Reshaping a nanobody against a hydroxyacylglutathione hydrolase

The binder covers a mostly helical surface of hydroxyacylglutathione hydrolase from Sporosarcina, where nonpolar side chains lie among acidic ones and short stretches of loop. It is a nanobody of 126 residues, numbered sequentially here, as is the target. Every structure and binding outcome below is computed, and nothing has been measured.

Target sequence: MENNLFCGDALFSAGCGRVFTVDYKAQYETLQKFKRLDDAITVYPGHEYTETNLRFAYDMHPENEKISKSLEEVQELRAKGQPTLPTTIGREKEINLFLQVETLEDFIELRNARDAL

Starting nanobody: QVQLVESGGGPVEAGGSLRLSCAASGRTLLIFLLAWFRQAPGKEREFLSVLNLINSKTSIADSVKGRFTMSRDPAKITVYLQMNGLKPEDTAVYYCAASRKYRVDTGEIKEGDFDWGQGTQVTVSS

Here is the predicted structure of the unmutated complex.
């Protein structure tokens, strides 16, 4: 299992799960632990929300070439009916804004912004 | 630390048009809102417009509605203020501002909620 992460709804490609309780801290701390895993670890989220999450990231950061390239690739895969998962810790560190925030306060703001869509 | 750089100001004749730009750089990870304000000499800073980067919705102050329009660059964290029908009363320093707080939803704008650019001067001659 050292090479694979089965993360349920804690982490999605380009996103993370909603926080239905007010325990944002627990979610944030879990993602910080995932961020410290080896970049090569393969990540198996519980759901595929990749295109929608990348659209959100792209709207915030159209200048980020890793995000824009990943959105194009994901759109092509989905147009062919092909899956966008699994992903890796290394890829998520480049495209997933929820892994890039450095404080609980920033995580909360980002999660709330995504939820309001 | 986010860095905001306004450009496009300058002298313009009454009735004329200008397009202001604001480019964001530095710590831009959580910019949710970009806004325009202005400050005429001896006056308080006045809110003009805000754009939500996530949904591209804009709000514009009644005082400039119909003359000013806010938009964003599709490829970078840059917003524009198109100013038409300029009047001498529009003479001011125009400021770009960025908010890391998503929930600016009450119509109340507090200067502490924003990071500020240096401003660009607009001078409208009669």
């Amino acid at each position: 299992m050292e090479n694979n992460l089965f993360c349920g709804d804690a982490l999605f490609s380009a996103g993370c799960g909603r926080v239905f309780t007010v325990d944002y801290k627990a979610q944030y701390e879990t993602l910080q632990k995932f961020k410290r895993l080896d970049d090569a670890i393969t990540v198996y989220p519980g759901h595929e929300y990749t295109e929608t999450n990348l659209r959100f990231a792209y709207d915030m950061h159209p200048e980020n070439e890793k995000i824009s390239k990943s959105l194009e690739e994901v759109q092509e895969l989905r147009a062919k009916g092909q899956p966008t998962l699994p992903t890796t810790i290394g890829r998520e560190k480049e495209i997933n804004l929820f892994l890039q925030v450095e404080t609980l306060e920033d995580f909360i703001e980002l999660r709330n912004a995504r939820d309001a869509l | 630390q986010v860095q905001l750089v306004e450009s496009g100001g300058g002298p313009v004749e009454a009735g004329g048009s200008l397009r202001l730009s604001c480019a964001a750089s530095g710590r831009t990870l959580l910019i949710f809102l970009l806004a325009w304000f202005r400050q005429a000499p001896g006056k308080e800073r006045e809110f003009l417009s805000v754009l939500n980067l996530i949904n591209s919705k804009t709000s514009i102050a009644d005082s400039v509605k119909g003359r000013f329009t806010m938009s964003r660059d599709p490829a970078k964290i840059t917003v524009y203020l198109q100013m038409n029908g300029l009047k001498p009363e529009d003479t001011a320093v125009y400021y770009c501002a960025a908010s890391r707080k998503y929930r600016v939803d009450t119509g109340e704008i507090k200067e502490g909620d924003f990071d500020w650019g240096q401003g660009t001067q607009v001078t409208v001659s009669s």

Initially, the binder's L29, L30 and F32 in CDR1, I54 in CDR2 and Y102 in CDR3 make most of the nonpolar contacts. Its R27, R100 and K101 form salt bridges with target E102, D106 and E105, respectively. Each mutant is built from and compared with the incumbent, the best design so far. All swaps are in the binder.

The first mutant changes I to A at position 54, where isoleucine rests against target F56, M60, A113 and L117. With this swap, the complex is predicted to be tighter, and the mutant becomes the incumbent. Alanine keeps only the contact with F56, so the contacts do not explain the gain, though the branched isoleucine may have fitted awkwardly.

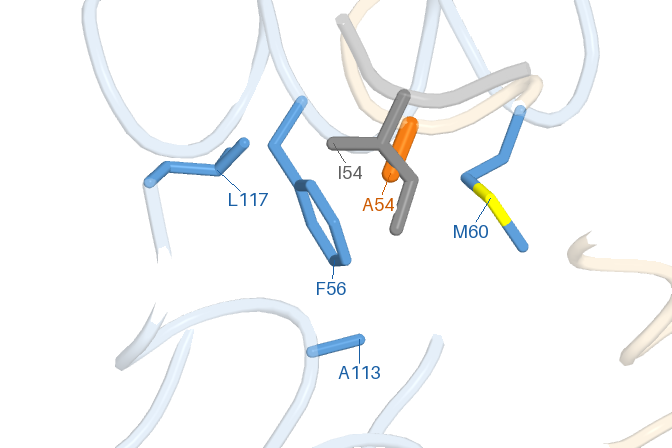
I to A at position 54 beside target F56, M60, A113 and L117, with the old side chain gray, the new one orange and target residues blue. Each close-up shows one of several predicted models, with close polar atoms joined by dashes; the text goes by what most predictions agree on, which may be fewer bonds.

Next come T to N at position 28, L to F at position 30 and Y to R at position 102. T28 grazes target H61 and E63, and L30 lies against target V101, D106 and L110. Y102 meets target N112, A113 and A116 and makes a backbone hydrogen bond to E109. The predicted verdict is much worse binding. N28 gains a hydrogen bond to target E102 and R102 a salt bridge with E109, but F30 shifts toward target L97 and Q100, while binder L29 loses Q100 and V101. The new polar bonds apparently cannot offset the disturbed packing.

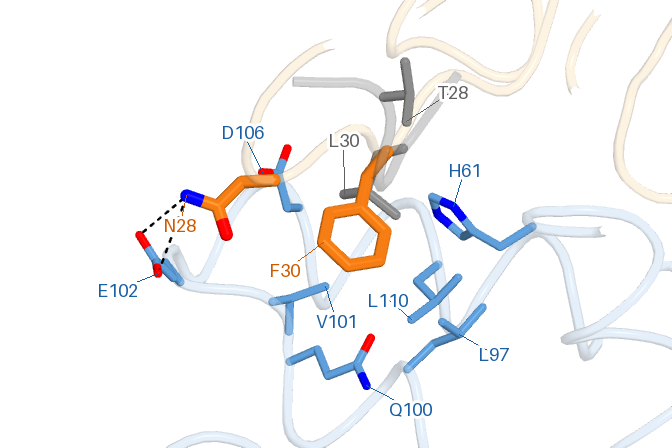
L to F at position 30 and T to N at position 28, with target H61, L97, Q100, V101, E102, D106 and L110.

At the same three sites, another mutant combines T to N at position 28, L to V at position 30 and Y to F at position 102. Predicted affinity falls far below the incumbent's. N28 again bonds to target E102, V30 misses L110, and F102 loses N112. Binder A54 loses F56, and L29 again loses Q100 and V101. The shared asparagine may pull CDR1 out of place, but neither mutant isolates it.

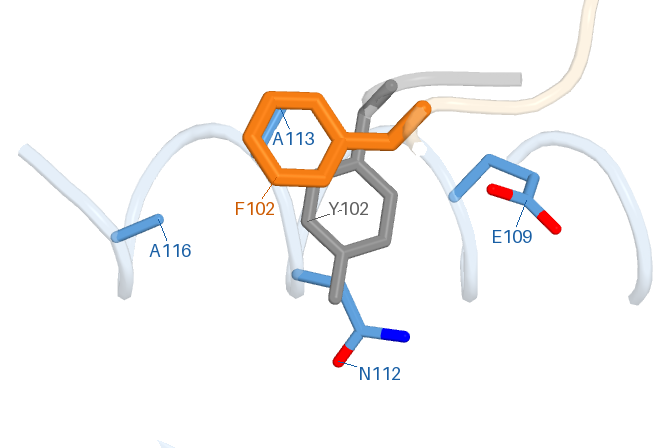
Y to F at position 102, with target E109, N112, A113 and A116.

The next mutant carries L to Y at position 30, F to V at position 32 and K to H at position 101. Beside L30, F32 sits against target M60, E109, L110 and A113, while K101 now only brushes target E109. This variant shows a large loss in predicted affinity and cannot be placed reliably on the target. Enlarging one nonpolar side chain while shrinking its neighbor may spoil their joint fit.

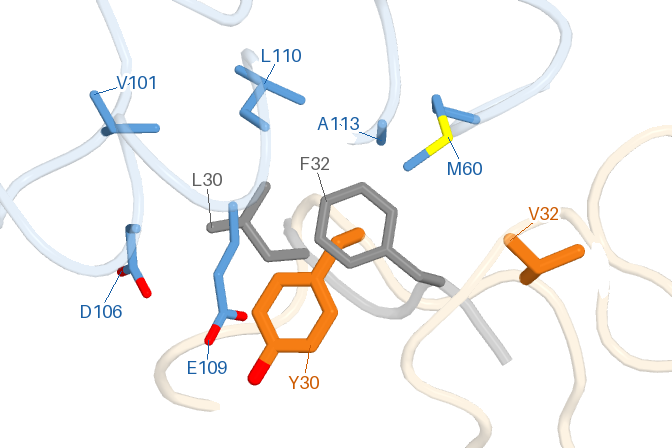
L to Y at position 30 and F to V at position 32, with target M60, V101, D106, E109, L110 and A113.

Within CDR1, one mutant joins T to L at position 28, I to M at position 31 and F to P at position 32. Unlike the well-packed F32, T28 and I31 are peripheral, the latter just reaching target M60. With these swaps, the modelled complex is far weaker and has no dependable arrangement. Proline is a plausible cause, since it removes the ring and restricts the backbone.

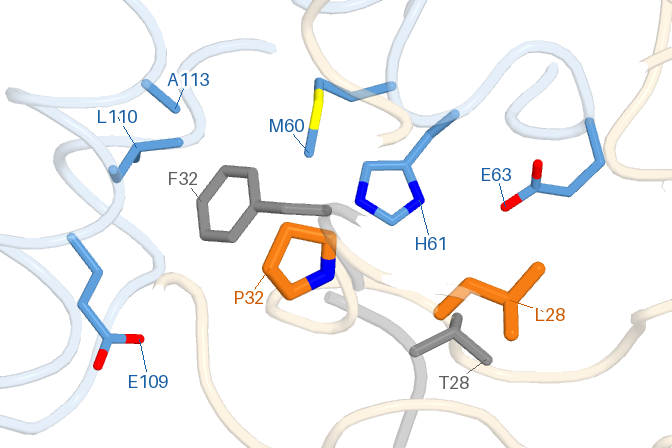
F to P at position 32 and T to L at position 28, with target M60, H61, E63, E109, L110 and A113.

A single swap, L to S at position 29, replaces a leucine that lies against target Q100 and V101 and hydrogen-bonds through its backbone to H61. The computed verdict is sharply worsened binding. Serine retains only a faint contact with H61. As the backbone bond disappears too, the leucine side chain probably helps hold the loop in place.

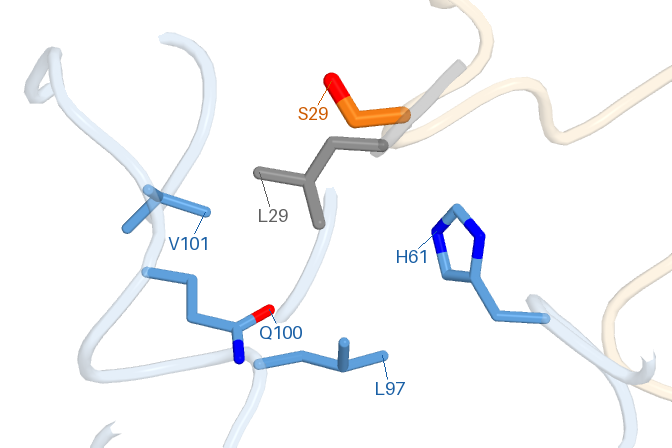
L to S at position 29, with target H61, L97, Q100 and V101.

The following mutant spans all three loops, with L to I at position 30, A to G at position 54 and Y to E at position 102. The old residues contact the target around V101, F56 and A113, respectively. Predicted affinity is greatly diminished, and the binder's placement is uncertain. Isoleucine alters the shape, glycine removes a methyl group and glutamate brings negative charge near target E109, so any of them could contribute.

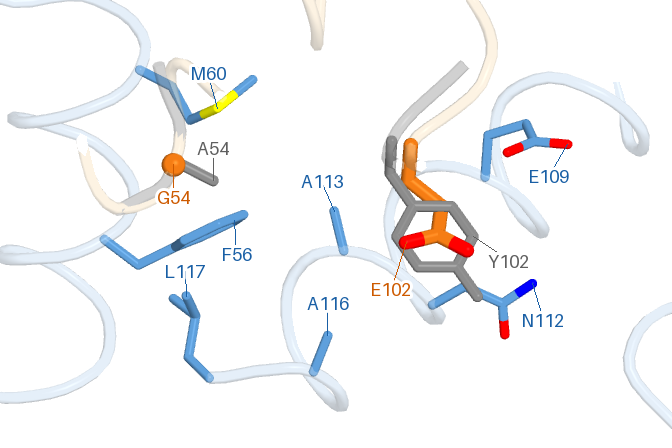
Y to E at position 102 and A to G at position 54, with target F56, M60, E109, N112, A113, A116 and L117.

F to P at position 32 now appears alone, replacing the ring that meets target M60, E109, L110 and A113. The variant suffers a large predicted loss in affinity, again without a trustworthy complex. Proline is thus sufficient for such a loss, though the missing ring and the constrained backbone cannot be told apart.

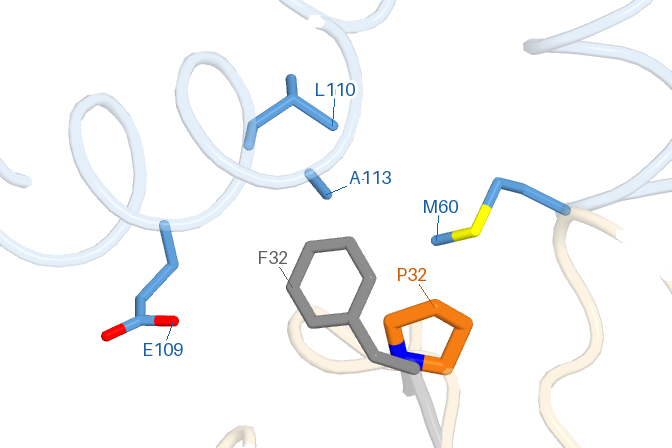
F to P at position 32, overlaid on the incumbent's pose, with target M60, E109, L110 and A113.

L to Q at position 30 puts an amide where leucine meets target V101, D106 and L110. When it is introduced, the predicted complex is weaker. Glutamine keeps V101 and D106 but loses L110, and binder L29 slips off V101. A polar tip seems poorly suited to the space between the target's valine and leucine.

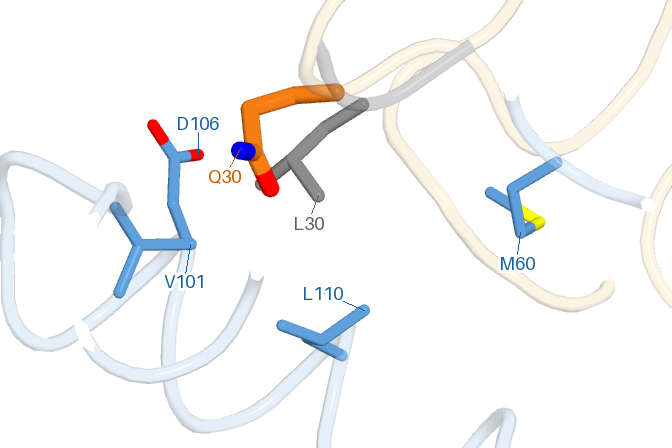
L to Q at position 30, with target M60, V101, D106 and L110.

Another mutant unites L to E at position 29, L to K at position 53 and R to K at position 100. L29 rests on target Q100 and V101, L53 skims target D59 and M60, and R100 pairs with D106. Binding is predicted to worsen greatly. K100 preserves the salt bridge, K53 hydrogen-bonds to the M60 backbone and A54 gains target L117. However, E29 gives up Q100 and V101 while keeping its bond to H61, binder L30 loses L110, and binder I77 loses target E63. Given the serine result, glutamate is the likeliest cause.

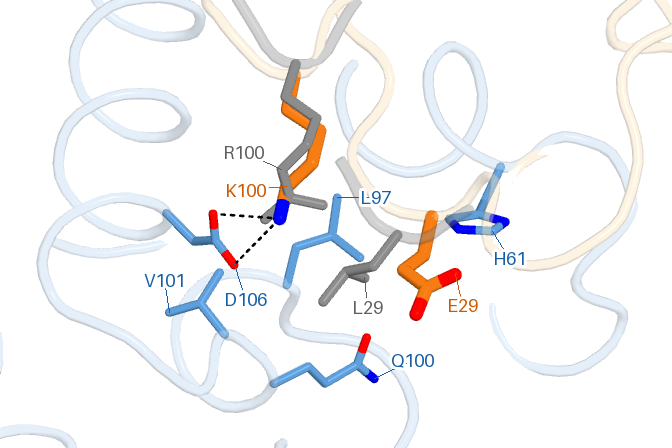
L to E at position 29 and R to K at position 100, with target H61, L97, Q100, V101 and D106.

F to H at position 32 substitutes a smaller, polar ring for the one against target M60, E109, L110 and A113. Expected affinity drops far below the incumbent's. Histidine loses A113, and binder L30 loses L110. Aromatic character alone appears insufficient on this largely nonpolar patch.

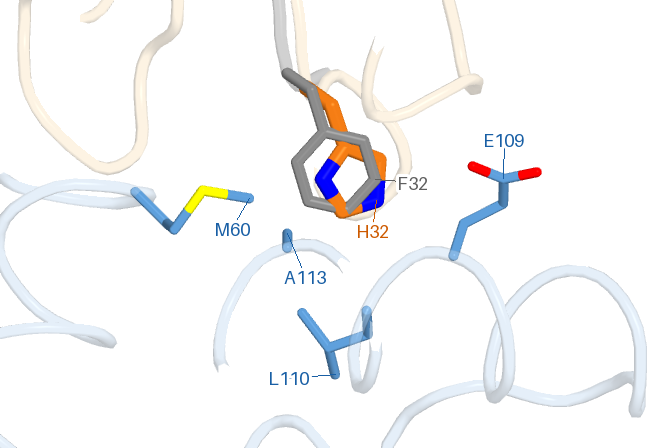
F to H at position 32, with target M60, E109, L110 and A113.

Y to M at position 102 replaces the ring lying across target N112, A113 and A116. This variant shows a loss in computed affinity. Methionine keeps the backbone bond to target E109 but rests only on A113. A broad ring probably covers the small alanines better than a narrow chain does.

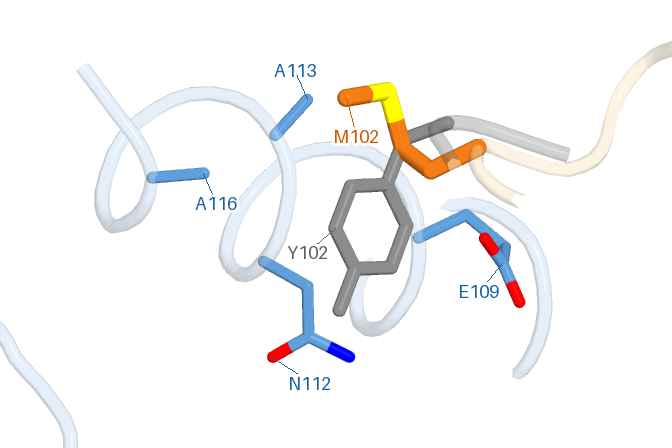
Y to M at position 102, with target E109, N112, A113 and A116.

I to Y at position 31 enlarges a residue that scarcely reaches target M60. With tyrosine present, the complex is predicted to be weaker. The contact with M60 remains marginal, so the interface offers no clear explanation.

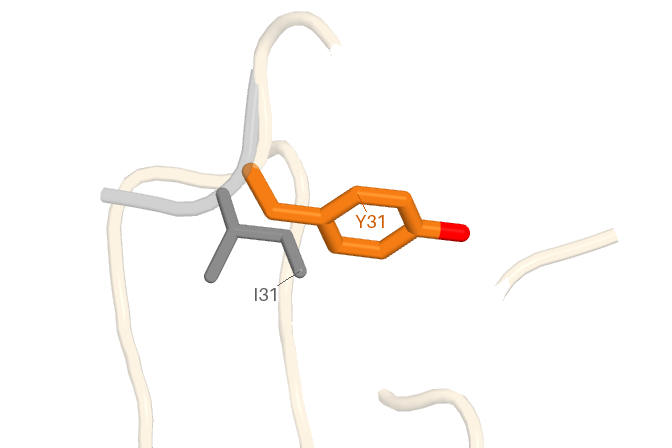
I to Y at position 31, with no target residue near enough to be drawn.

The next mutant brings L to R at position 53, A to M at position 54 and G to S at position 107. L53 skims target D59 and M60, A54 touches F56, and G107 has no consistent target contact. The predicted verdict is improved binding, and all three swaps pass into the new incumbent. R53 lies against M60 and hydrogen-bonds to its backbone, M54 reaches target F56, A113 and L117, and S107 still lacks a steady partner. Flexible methionine may fill the site more comfortably than the original isoleucine, but no swap can be credited individually.

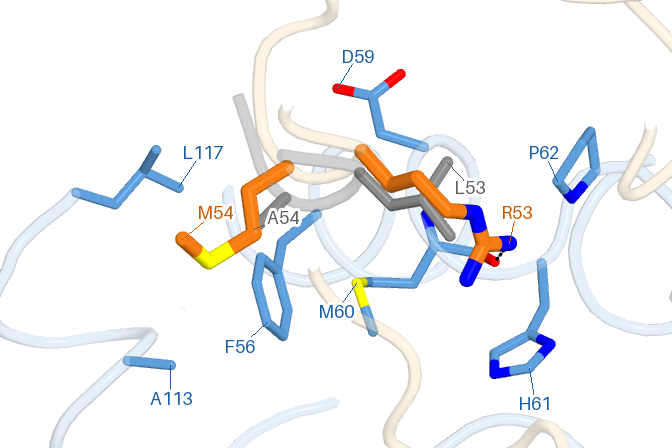
A to M at position 54 and L to R at position 53, with target F56, D59, M60, A113 and L117.

Three asparagines enter together as L to N at position 29, F to N at position 32 and Y to N at position 102. In this incumbent, L29 meets target H61, Q100 and V101, F32 meets M60, L110 and A113, and Y102 meets N112, A113 and A116. Predicted affinity falls steeply, and no reliable binding mode emerges. Small amides presumably cannot replace so much nonpolar surface.

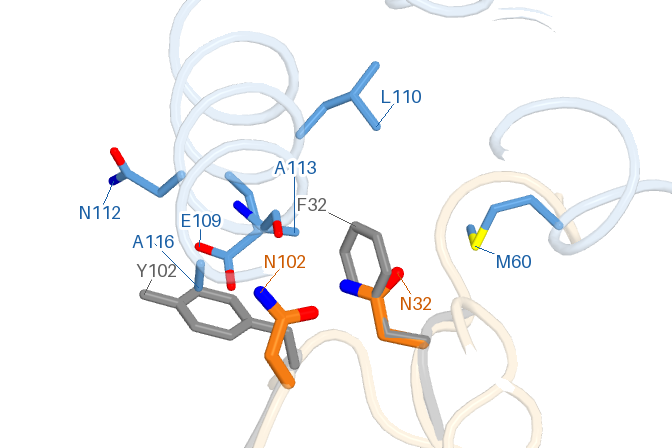
Y to N at position 102 and F to N at position 32, overlaid on the incumbent's pose, with target M60, E109, L110, N112, A113 and A116.

R to Y at position 53 replaces the arginine bonded to the backbone of target M60. The variant registers a large loss in predicted affinity. Tyrosine still lies against M60 but makes no hydrogen bond, suggesting that a rigid ring cannot reach the backbone as arginine does.

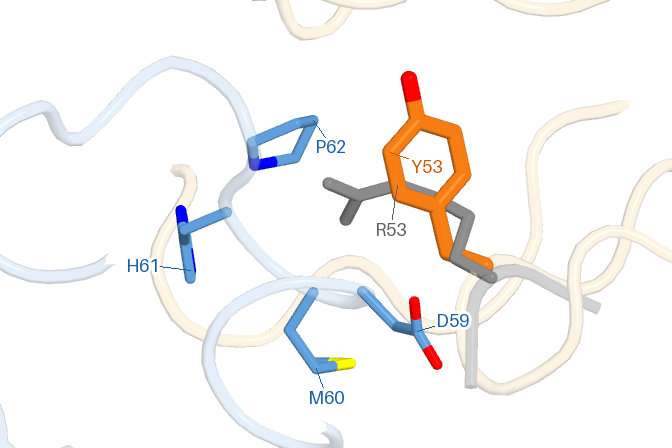
R to Y at position 53, with target D59, M60, H61 and P62.

R to G at position 53 removes that side chain altogether. The modelled complex is weaker, though by less than with tyrosine. Glycine only grazes target D59 and M60, while the binder's framework R72 gains a hydrogen bond to the M60 backbone and a contact with target P62. The vacated space may let R72 partly stand in.

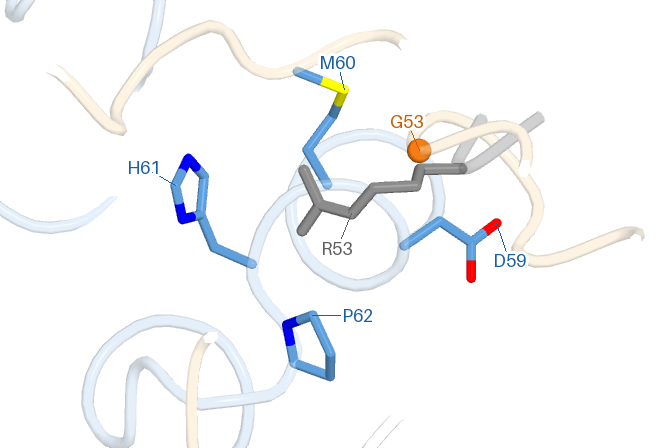
R to G at position 53, with target D59, M60, H61 and P62.

Another combination is I to T at position 31, R to L at position 53 and K to P at position 101. R53 bonds to target M60, whereas I31 and K101 only brush M60 and E109, respectively. The computed verdict is far worse binding, with the binder's position left in doubt. Leucine was accommodated at 53 in earlier incumbents, so the threonine or a proline-distorted CDR3 probably contributes.

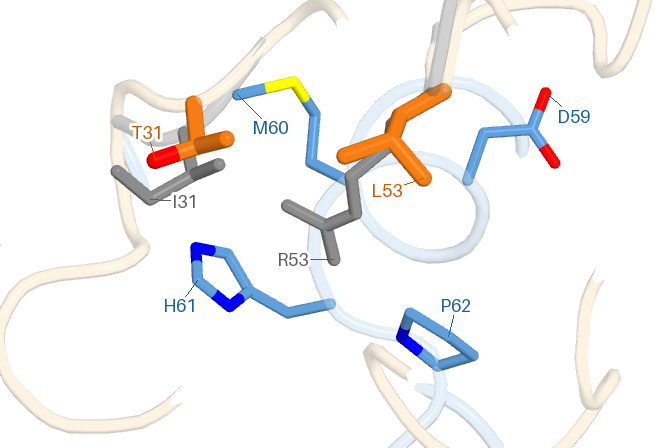
R to L at position 53 and I to T at position 31, with target D59, M60, H61 and P62.

The best design overall therefore carries L to R at position 53, I to M at position 54 (by way of alanine) and G to S at position 107. It is predicted to bind far better than the start, with a confidently modelled interface.

Final nanobody: QVQLVESGGGPVEAGGSLRLSCAASGRTLLIFLLAWFRQAPGKEREFLSVLNRMNSKTSIADSVKGRFTMSRDPAKITVYLQMNGLKPEDTAVYYCAASRKYRVDTSEIKEGDFDWGQGTQVTVSS

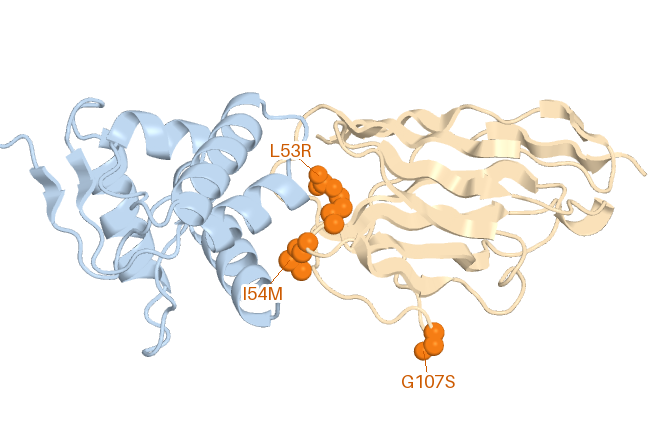
The final complex, with the target pale blue, the binder pale orange and side chains that differ from the start as orange spheres.

Against this target, the predictions favor nonpolar side chains of well-matched shape: leucines at binder positions 29 and 30 around target V101, phenylalanine at 32 against M60, L110 and A113, and tyrosine at 102 across N112, A113 and A116. In CDR2 they favor arginine at 53, bonded to the M60 backbone, alongside methionine at 54 on F56, A113 and L117, although methionine's own contribution is untested. At the edges, the best design keeps the salt bridge from binder R100 to target D106 and the bond from binder R72 to the backbone of target D59. The predictions argue against polar replacements at 29, 30 and 32, proline at 32, tyrosine at 31 or 53, glycine at 53, methionine at 102, and new polar bonds that come at the expense of CDR1 packing.